Designing a Minibinder Against a Flavobacteriales Acyl-CoA Thioester Hydrolase

The target is an acyl-CoA thioester hydrolase from Flavobacteriales.

Target sequence: MIHTTHSLRVRYGETDPMKYVYYGNYAEYFEVGRVELFRSIGISYDEIENQGIWLPVSDYKIKYIRPALYDQKLEIHTYVKKIPGVRIEFEYEIFNEEKVKITEASTTLFFLDAKTSKIIKCPDFLMKLIEENWQH

Starting binder, a helical protein of 82 residues: GEEEREEREMEEANRMWSRLVALARNGRTEELRREVERIFRSEDPADRDAKSYLEAMAGRRMGLKGEVSVSEVAEFVLRYAR

Structure prediction before any mutation:
Amino acid sequence: MIHTTHSLRVRYGETDPMKYVYYGNYAEYFEVGRVELFRSIGISYDEIENQGIWLPVSDYKIKYIRPALYDQKLEIHTYVKKIPGVRIEFEYEIFNEEKVKITEASTTLFFLDAKTSKIIKCPDFLMKLIEENWQH
Amino acid sequence: GEEEREEREMEEANRMWSRLVALARNGRTEELRREVERIFRSEDPADRDAKSYLEAMAGRRMGLKGEVSVSEVAEFVLRYAR
């Protein structure tokens, strides 16, 4: 698998009046996780797009175990546990400062040829990077 | 297996895309909108997959936005078909 971690501090603008992180902001946390995971294997999203590949999200699942609150420091874990085919699946865990898991999530993305808008398999250049960095 | 299933899903999605593009290129804009609407309201598993792909394509976002409307999908196809 490939595994990365990043941290953030919940900002005031990310919360509702009860100081809970608004549901839509979790997707942004996970987007950062995907970007950092690709950087950890040597490629940015911009470089992927420059190769003519788009990665839209087709599915998003989330389980809210405990709320994230304004000013908490969160540790986000991002995983790729399956070798990609037509799709790439990401899994996520969020831990608070007490090391308690507060969120579980997953996203499924697919590979799109930017010129034709057709769905394709994971391109060879990206598959090589994934395989080279795969931890058993 | 799982690989064969993914390939069939890919082929079905690409055929749906080609149908929508053909409608757009032939100036059949109202038929395009009706077909997108039909897909969005359908409970057929293949159409539900198609809806998911169309929303993702038109949104071109990594999960930052909610639902994409029928009109937004149709405009995306029309823009592509130019």
């Amino acid at each position: 698998m490939i595994h990365t971690t990043h941290s953030l501090r919940v900002r005031y603008g990310e919360t509702d009046p009860m100081k809970y992180v608004y549901y839509g902001n979790y997707a942004e946390y996970f987007e950062v996780g995907r970007v950092e995971l690709f950087r950890s294997i040597g490629i940015s999203y911009d470089e992927i797009e420059n190769q003519g590949i788009w990665l839209p999200v087709s599915d998003y699942k989330i389980k809210y175990i405990r709320p994230a609150l304004y000013d908490q420091k969160l540790e986000i874990h991002t995983y790729v546990k399956k070798i990609p085919g037509v799709r790439i699946e990401f899994e996520y865990e969020i831990f608070n400062e007490e090391k308690v898991k507060i969120t579980e999530a997953s996203t499924t993305l697919f590979f799109l040829d930017a010129k034709t808008s057709k769905i394709i398999k994971c391109p060879d250049f990206l598959m090589k990077l994934i395989e080279e960095n795969w931890q058993h | 297996g799982e690989e064969e299933r993914e390939e069939r899903e890919m082929e079905e999605a690409n055929r749906m895309w080609s149908r929508l593009v053909a409608l757009a290129r032939n100036g059949r804009t109202e038929e395009l909108r009706r077909e997108v609407e039909r897909i969005f309201r359908s409970e057929d598993p293949a159409d539900r997959d198609a809806k998911s792909y169309l929303e993702a394509m038109a949104g071109r976002r990594m999960g930052l936005k909610g639902e994409v409307s029928v009109s937004e999908v149709a405009e995306f196809v029309l823009r592509y078909a130019r």

The site on the target combines strand residues, including F110, L112, S117, K118 and I119, with loop residues such as W54, P56, V86, R87 and K121, and the helical E49. All structures and binding effects described here come from computation, and none is measured. Each round mutates the best design so far, called the reference, and is judged against it.

1. Problem: What does R61V, in binder helix 3, do to the starting design? Solution: It is predicted to be neutral. Arginine has no steady partner here, and valine reaches target W54 without evident benefit. The starting design remains the reference.

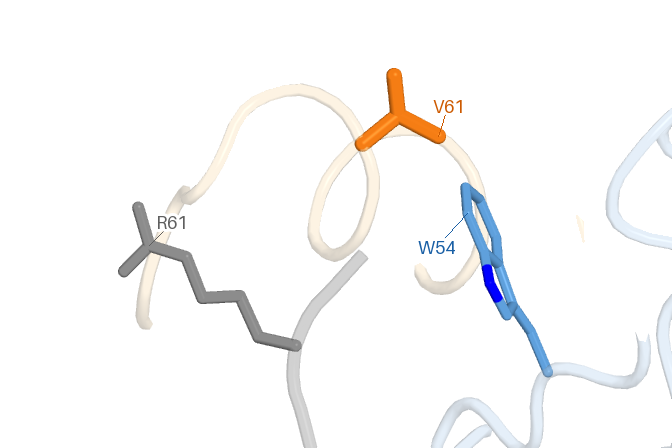
R61V beside target W54, with the old binder overlaid on the new pose, the old side chain gray, the new one orange and the target blue. Dashes in these pictures mark polar contacts in a single prediction; the discussion ignores those that don't recur across predictions.

2. Problem: How does D49F in helix 3 fare? Solution: Computed binding goes up, and this becomes the reference. Aspartate has no lasting contact, whereas phenylalanine lies against target R87, F110 and I119. Covering this largely nonpolar patch probably outweighs the loss of the polar links from binder E9 and Y53 to target R87.

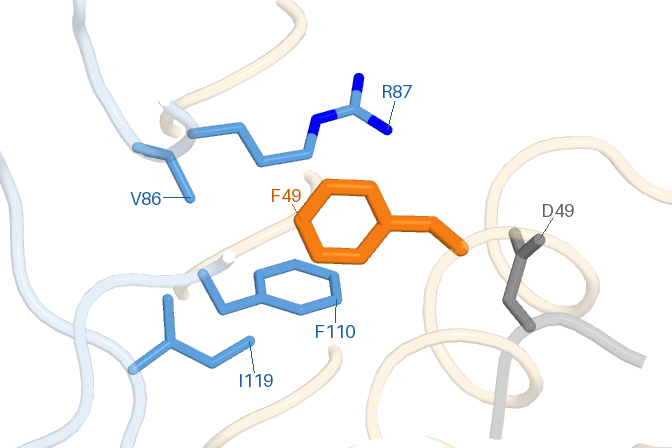
D49F with target V86, R87, F110 and I119.

3. Problem: What follows from adding a hydroxyl with F49Y? Solution: Computed binding falls sharply, so F49 stays. Tyrosine gains a hydrogen bond to target R87, but both it and binder S52 lose touch with target F110. The hydroxyl may draw the ring away from its hydrophobic seat.

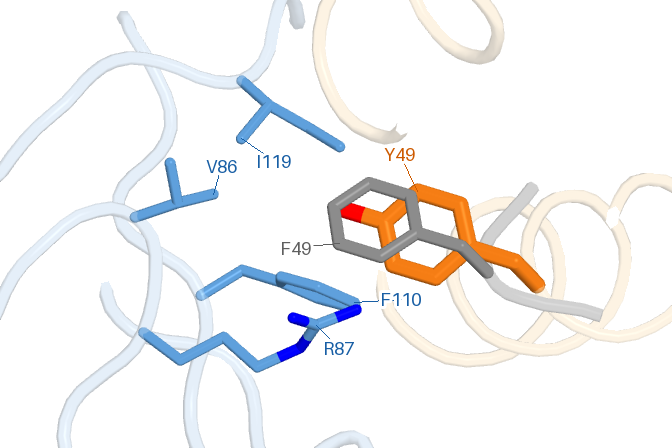
F49Y with target V86, R87, F110 and I119.

4. Problem: What is the effect of S18A in helix 1? Solution: It is predicted to be deleterious and is dropped. Serine only grazes target K118, but alanine has no steady contact, and binder W17 also loses that lysine. A polar side chain may better suit the nearby charge.

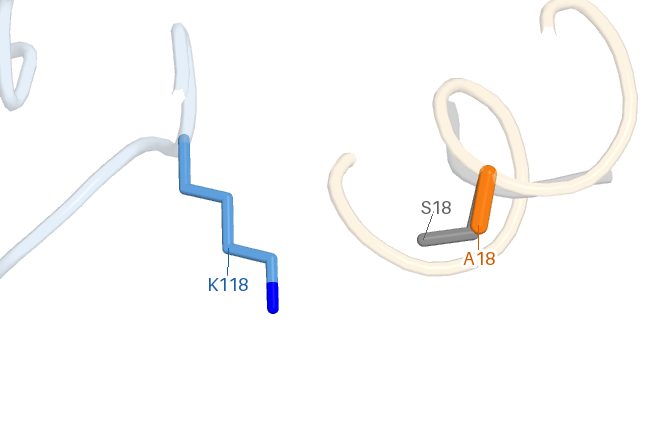
S18A near target K118.

5. Problem: How do N14F/Y53Q, in helices 1 and 3, act together? Solution: Computed binding drops steeply, and neither is kept. In the reference, N14 and Y53 hydrogen-bond to the target backbone at I119 and S117 respectively, and the tyrosine covers target F110, L112 and I119. The variant cannot be placed reliably, so its contacts are unknown and either mutation could be responsible.

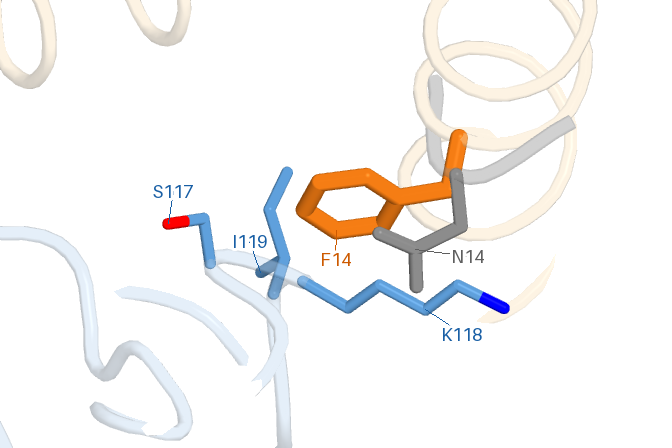
N14F overlaid on the earlier pose, with target S117, K118 and I119.

6. Problem: What does W17F do in helix 1? Solution: It is predicted to be strongly beneficial and gives a new reference. Phenylalanine stays against target S117 but gives up tryptophan's contact with K118 and its hydrogen bond to the T116 backbone. Meanwhile, binder E9 regains its salt bridge to target R87, and binder Y80 reaches S117. The smaller ring may let the surrounding interface settle better.

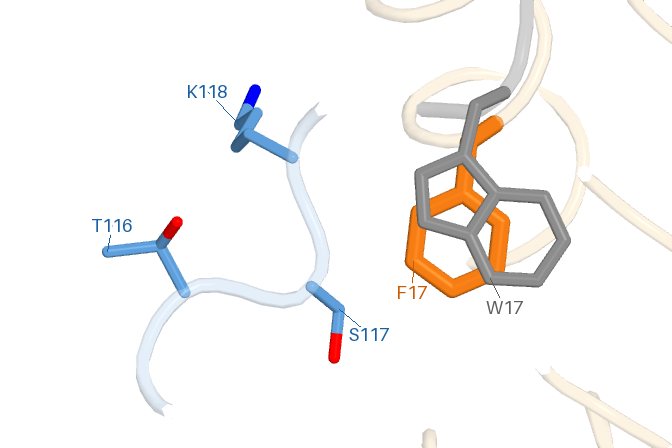
W17F with target T116, S117 and K118.

7. Problem: What happens with N14M alone? Solution: Computed binding goes far down, so N14 stays. No dependable pose emerges. Methionine is longer than asparagine and lacks the amide that bonds to the target I119 backbone, suggesting that a compact polar group matters here.

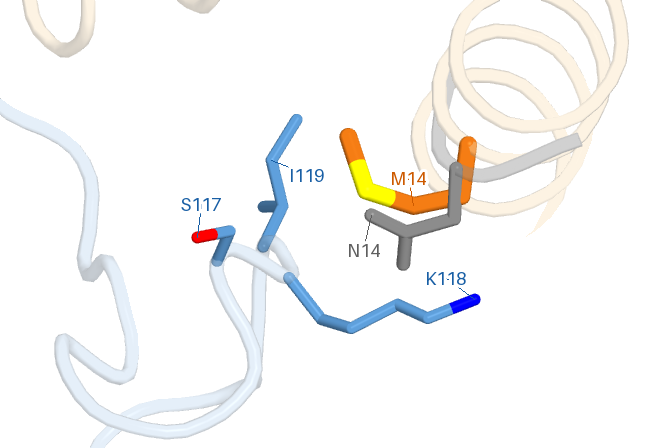
N14M overlaid on the earlier pose, with target S117, K118 and I119.

8. Problem: How does F49L compare with the reference? Solution: Computed binding is about level, and F49 is retained. Leucine no longer reaches target V86 or R87 but still meets F110 and I119. Nonpolar contact with that pair seems to count for more than aromaticity.

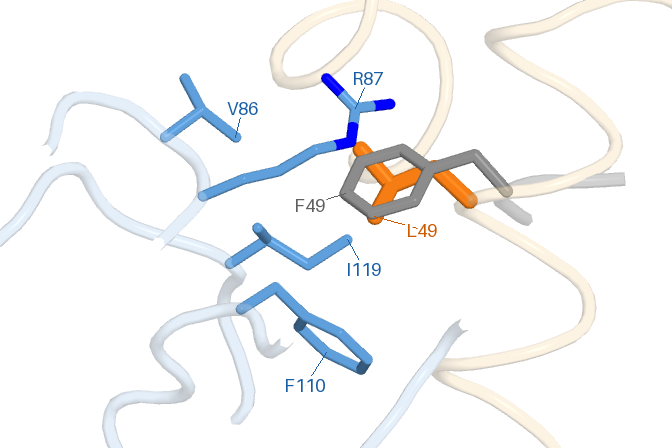
F49L with target V86, R87, F110 and I119.

9. Problem: What comes of Y53F/A56L in helix 3? Solution: The pair is predicted to be strongly deleterious and is discarded. F53 keeps tyrosine's packing but loses the hydrogen bond to the target S117 backbone. L56 adds target F110 to alanine's contact with P56. The missing bond, crowding by leucine, or both could explain the loss.

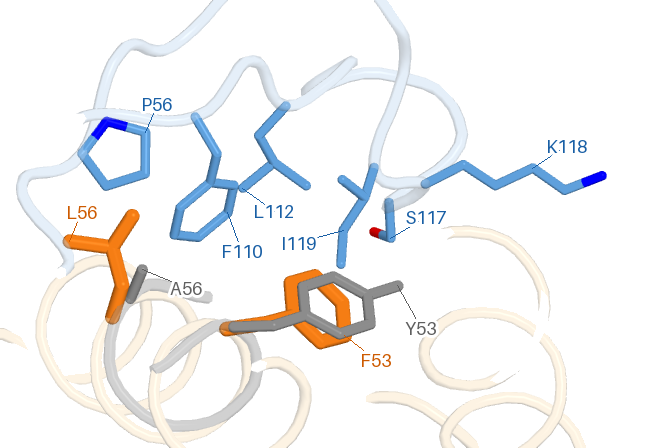
Y53F/A56L with target P56, F110, L112, S117, K118 and I119.

10. Problem: How does helix 1 respond to E6F/E7S? Solution: Computed binding goes down, so both glutamates stay. F6 still touches target V86 and R87 and removes a repulsion with target E89, but forfeits the R87 salt bridge. S7 gives up the bridge to target K121 and only brushes it. Lost charge pairing is a likely cause, though the mutations are not tested separately.

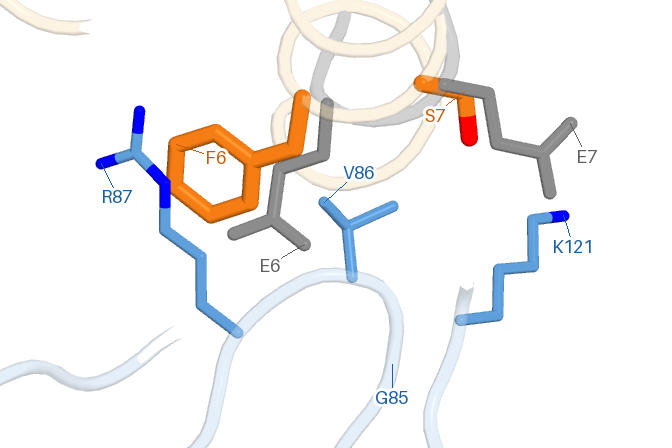
E6F/E7S with target G85, V86, R87 and K121.

11. Problem: What does R60K change in helix 3? Solution: It is predicted to be neutral, and R60 remains. Lysine preserves both the salt bridge to target E49 and the contact with target W54, so either long, positive side chain appears to serve.

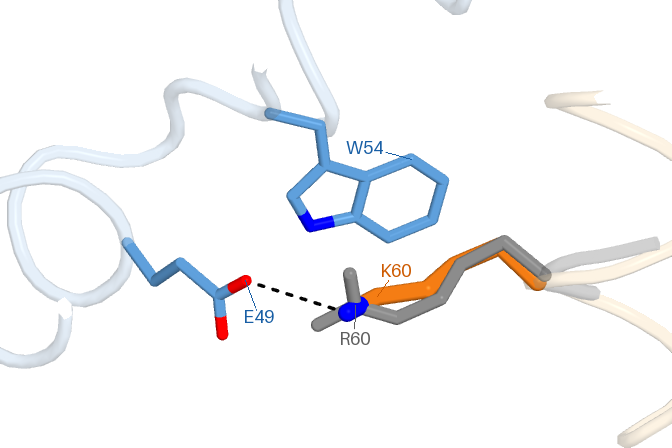
R60K with target E49 and W54.

12. Problem: What is the result of E9H in helix 1? Solution: Computed binding declines, and the reference stands. Glutamate pairs with target R87, while the mostly uncharged histidine finds no steady partner. New contacts from binder S52 and A56 to target F110 apparently do not compensate.

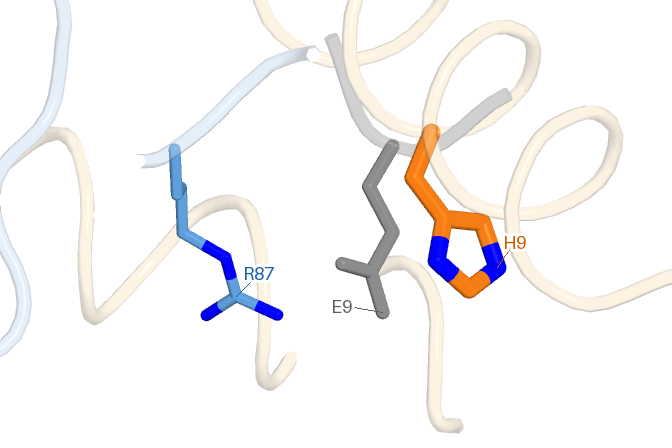
E9H near target R87.

13. Problem: And what of E9R at the same position? Solution: It too is predicted to be deleterious, so E9 stays. Arginine makes no lasting contact and cannot pair with target R87. Because histidine also does worse, the missing salt bridge is a simpler explanation than repulsion.

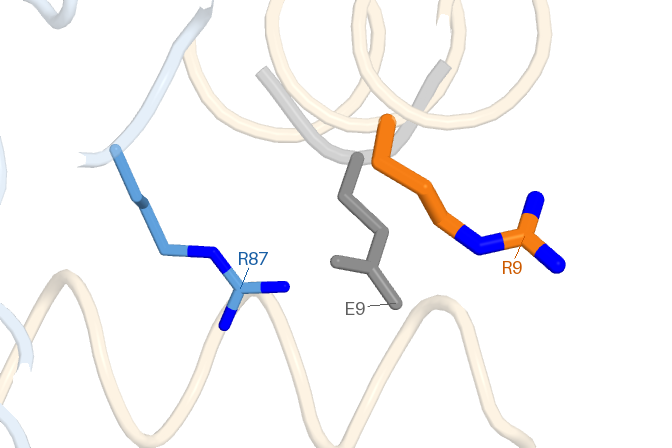
E9R near target R87.

14. Problem: How does Y53W in helix 3 perform? Solution: Computed binding goes down, and the mutation is set aside. Tryptophan meets the same target residues as tyrosine and keeps the S117 backbone bond, so its own contacts do not explain the result. Binder M57 and R61 both lose target S117, hinting that the larger ring disturbs its neighbours.

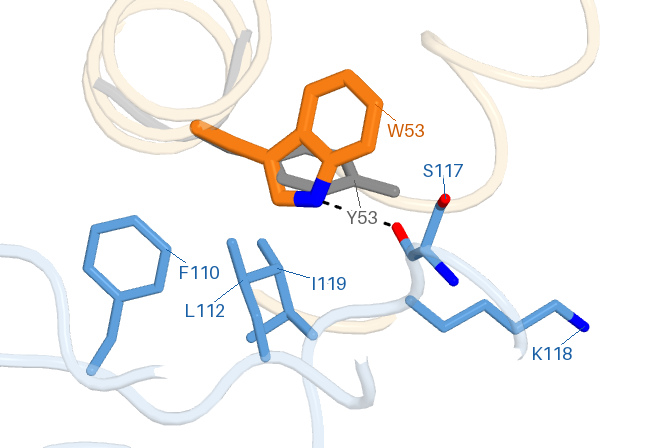
Y53W with target F110, L112, S117, K118 and I119.

15. Problem: What does V36L do in helix 2? Solution: Computed binding is essentially unchanged, and V36 is kept. Neither side chain engages the target, and a lost contact between binder F49 and target V86 seems to matter little.

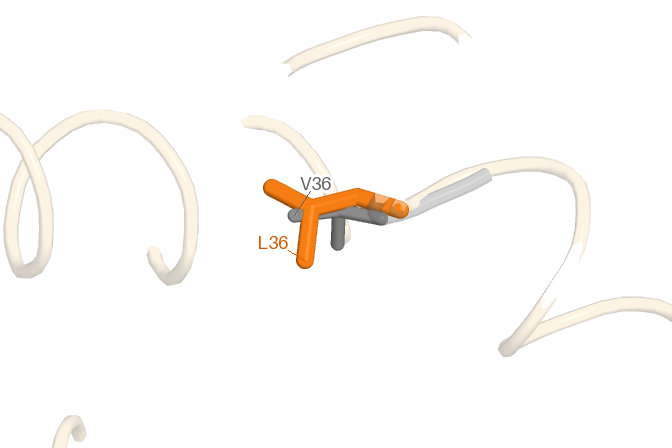
V36L, with no target residue near enough to draw.

16. Problem: What is the joint effect of S18D/Y53H, in helices 1 and 3? Solution: The pair is predicted to be beneficial and enters the reference. D18 forms a salt bridge with target K118, where serine has no steady contact. H53 gives up target F110 and L112 but keeps I119 and the S117 backbone bond, while binder S52 picks up F110. The new charge pair plausibly helps, but neither mutation can be credited alone.

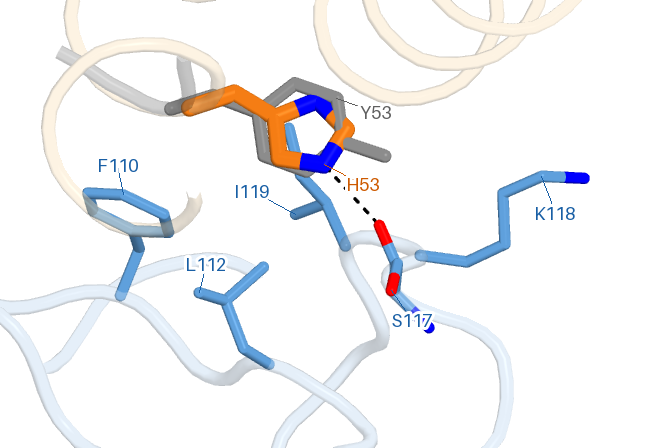
Y53H with target F110, L112, S117, K118 and I119.

17. Problem: How does N14W in helix 1 fare? Solution: Computed binding falls a long way, and N14 stays. A hydrogen bond to the target I119 backbone survives, but asparagine's packing against K118 and I119 is gone. The binder shifts, separating its F17 from target S117 and its D18 from target K118. Tryptophan is probably too bulky here.

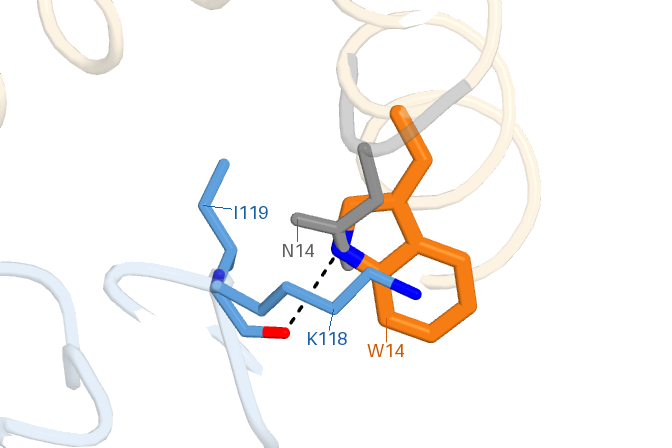
N14W with target K118 and I119.

The best design is the reference from round 16. It carries W17F/S18D/D49F/Y53H, and its computed binding is far better than that of the start.

Final sequence: GEEEREEREMEEANRMFDRLVALARNGRTEELRREVERIFRSEDPADRFAKSHLEAMAGRRMGLKGEVSVSEVAEFVLRYAR

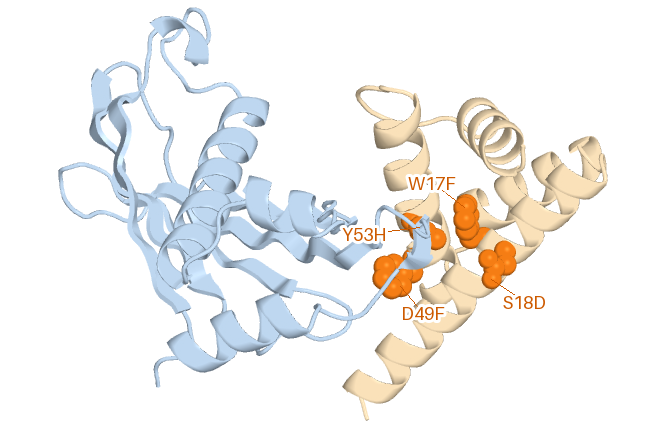
The final complex, with the target pale blue, the binder pale orange and side chains that differ from the start as orange spheres.

The predictions favor a binder whose helices 1 and 3 grip the target strand from S117 to I119 and cover nearby F110. On the binder, that means a compact asparagine at 14, phenylalanine over tryptophan at 17, and nonpolar phenylalanine or leucine at 49. Position 53 suits a moderately sized ring that can hydrogen-bond to the target backbone: tyrosine, or histidine alongside D18.

Around this core, the predictions favor complementary charges: acids at binder 6 and 9 for target R87, at 7 for K121 and at 18 for K118, with arginine or lysine at 60 for target E49. Among the acids, only E9 is tested alone. They disfavor large side chains at binder 14, alanine at 18, aspartate or tyrosine at 49, tryptophan at 53, and the combination Y53F/A56L.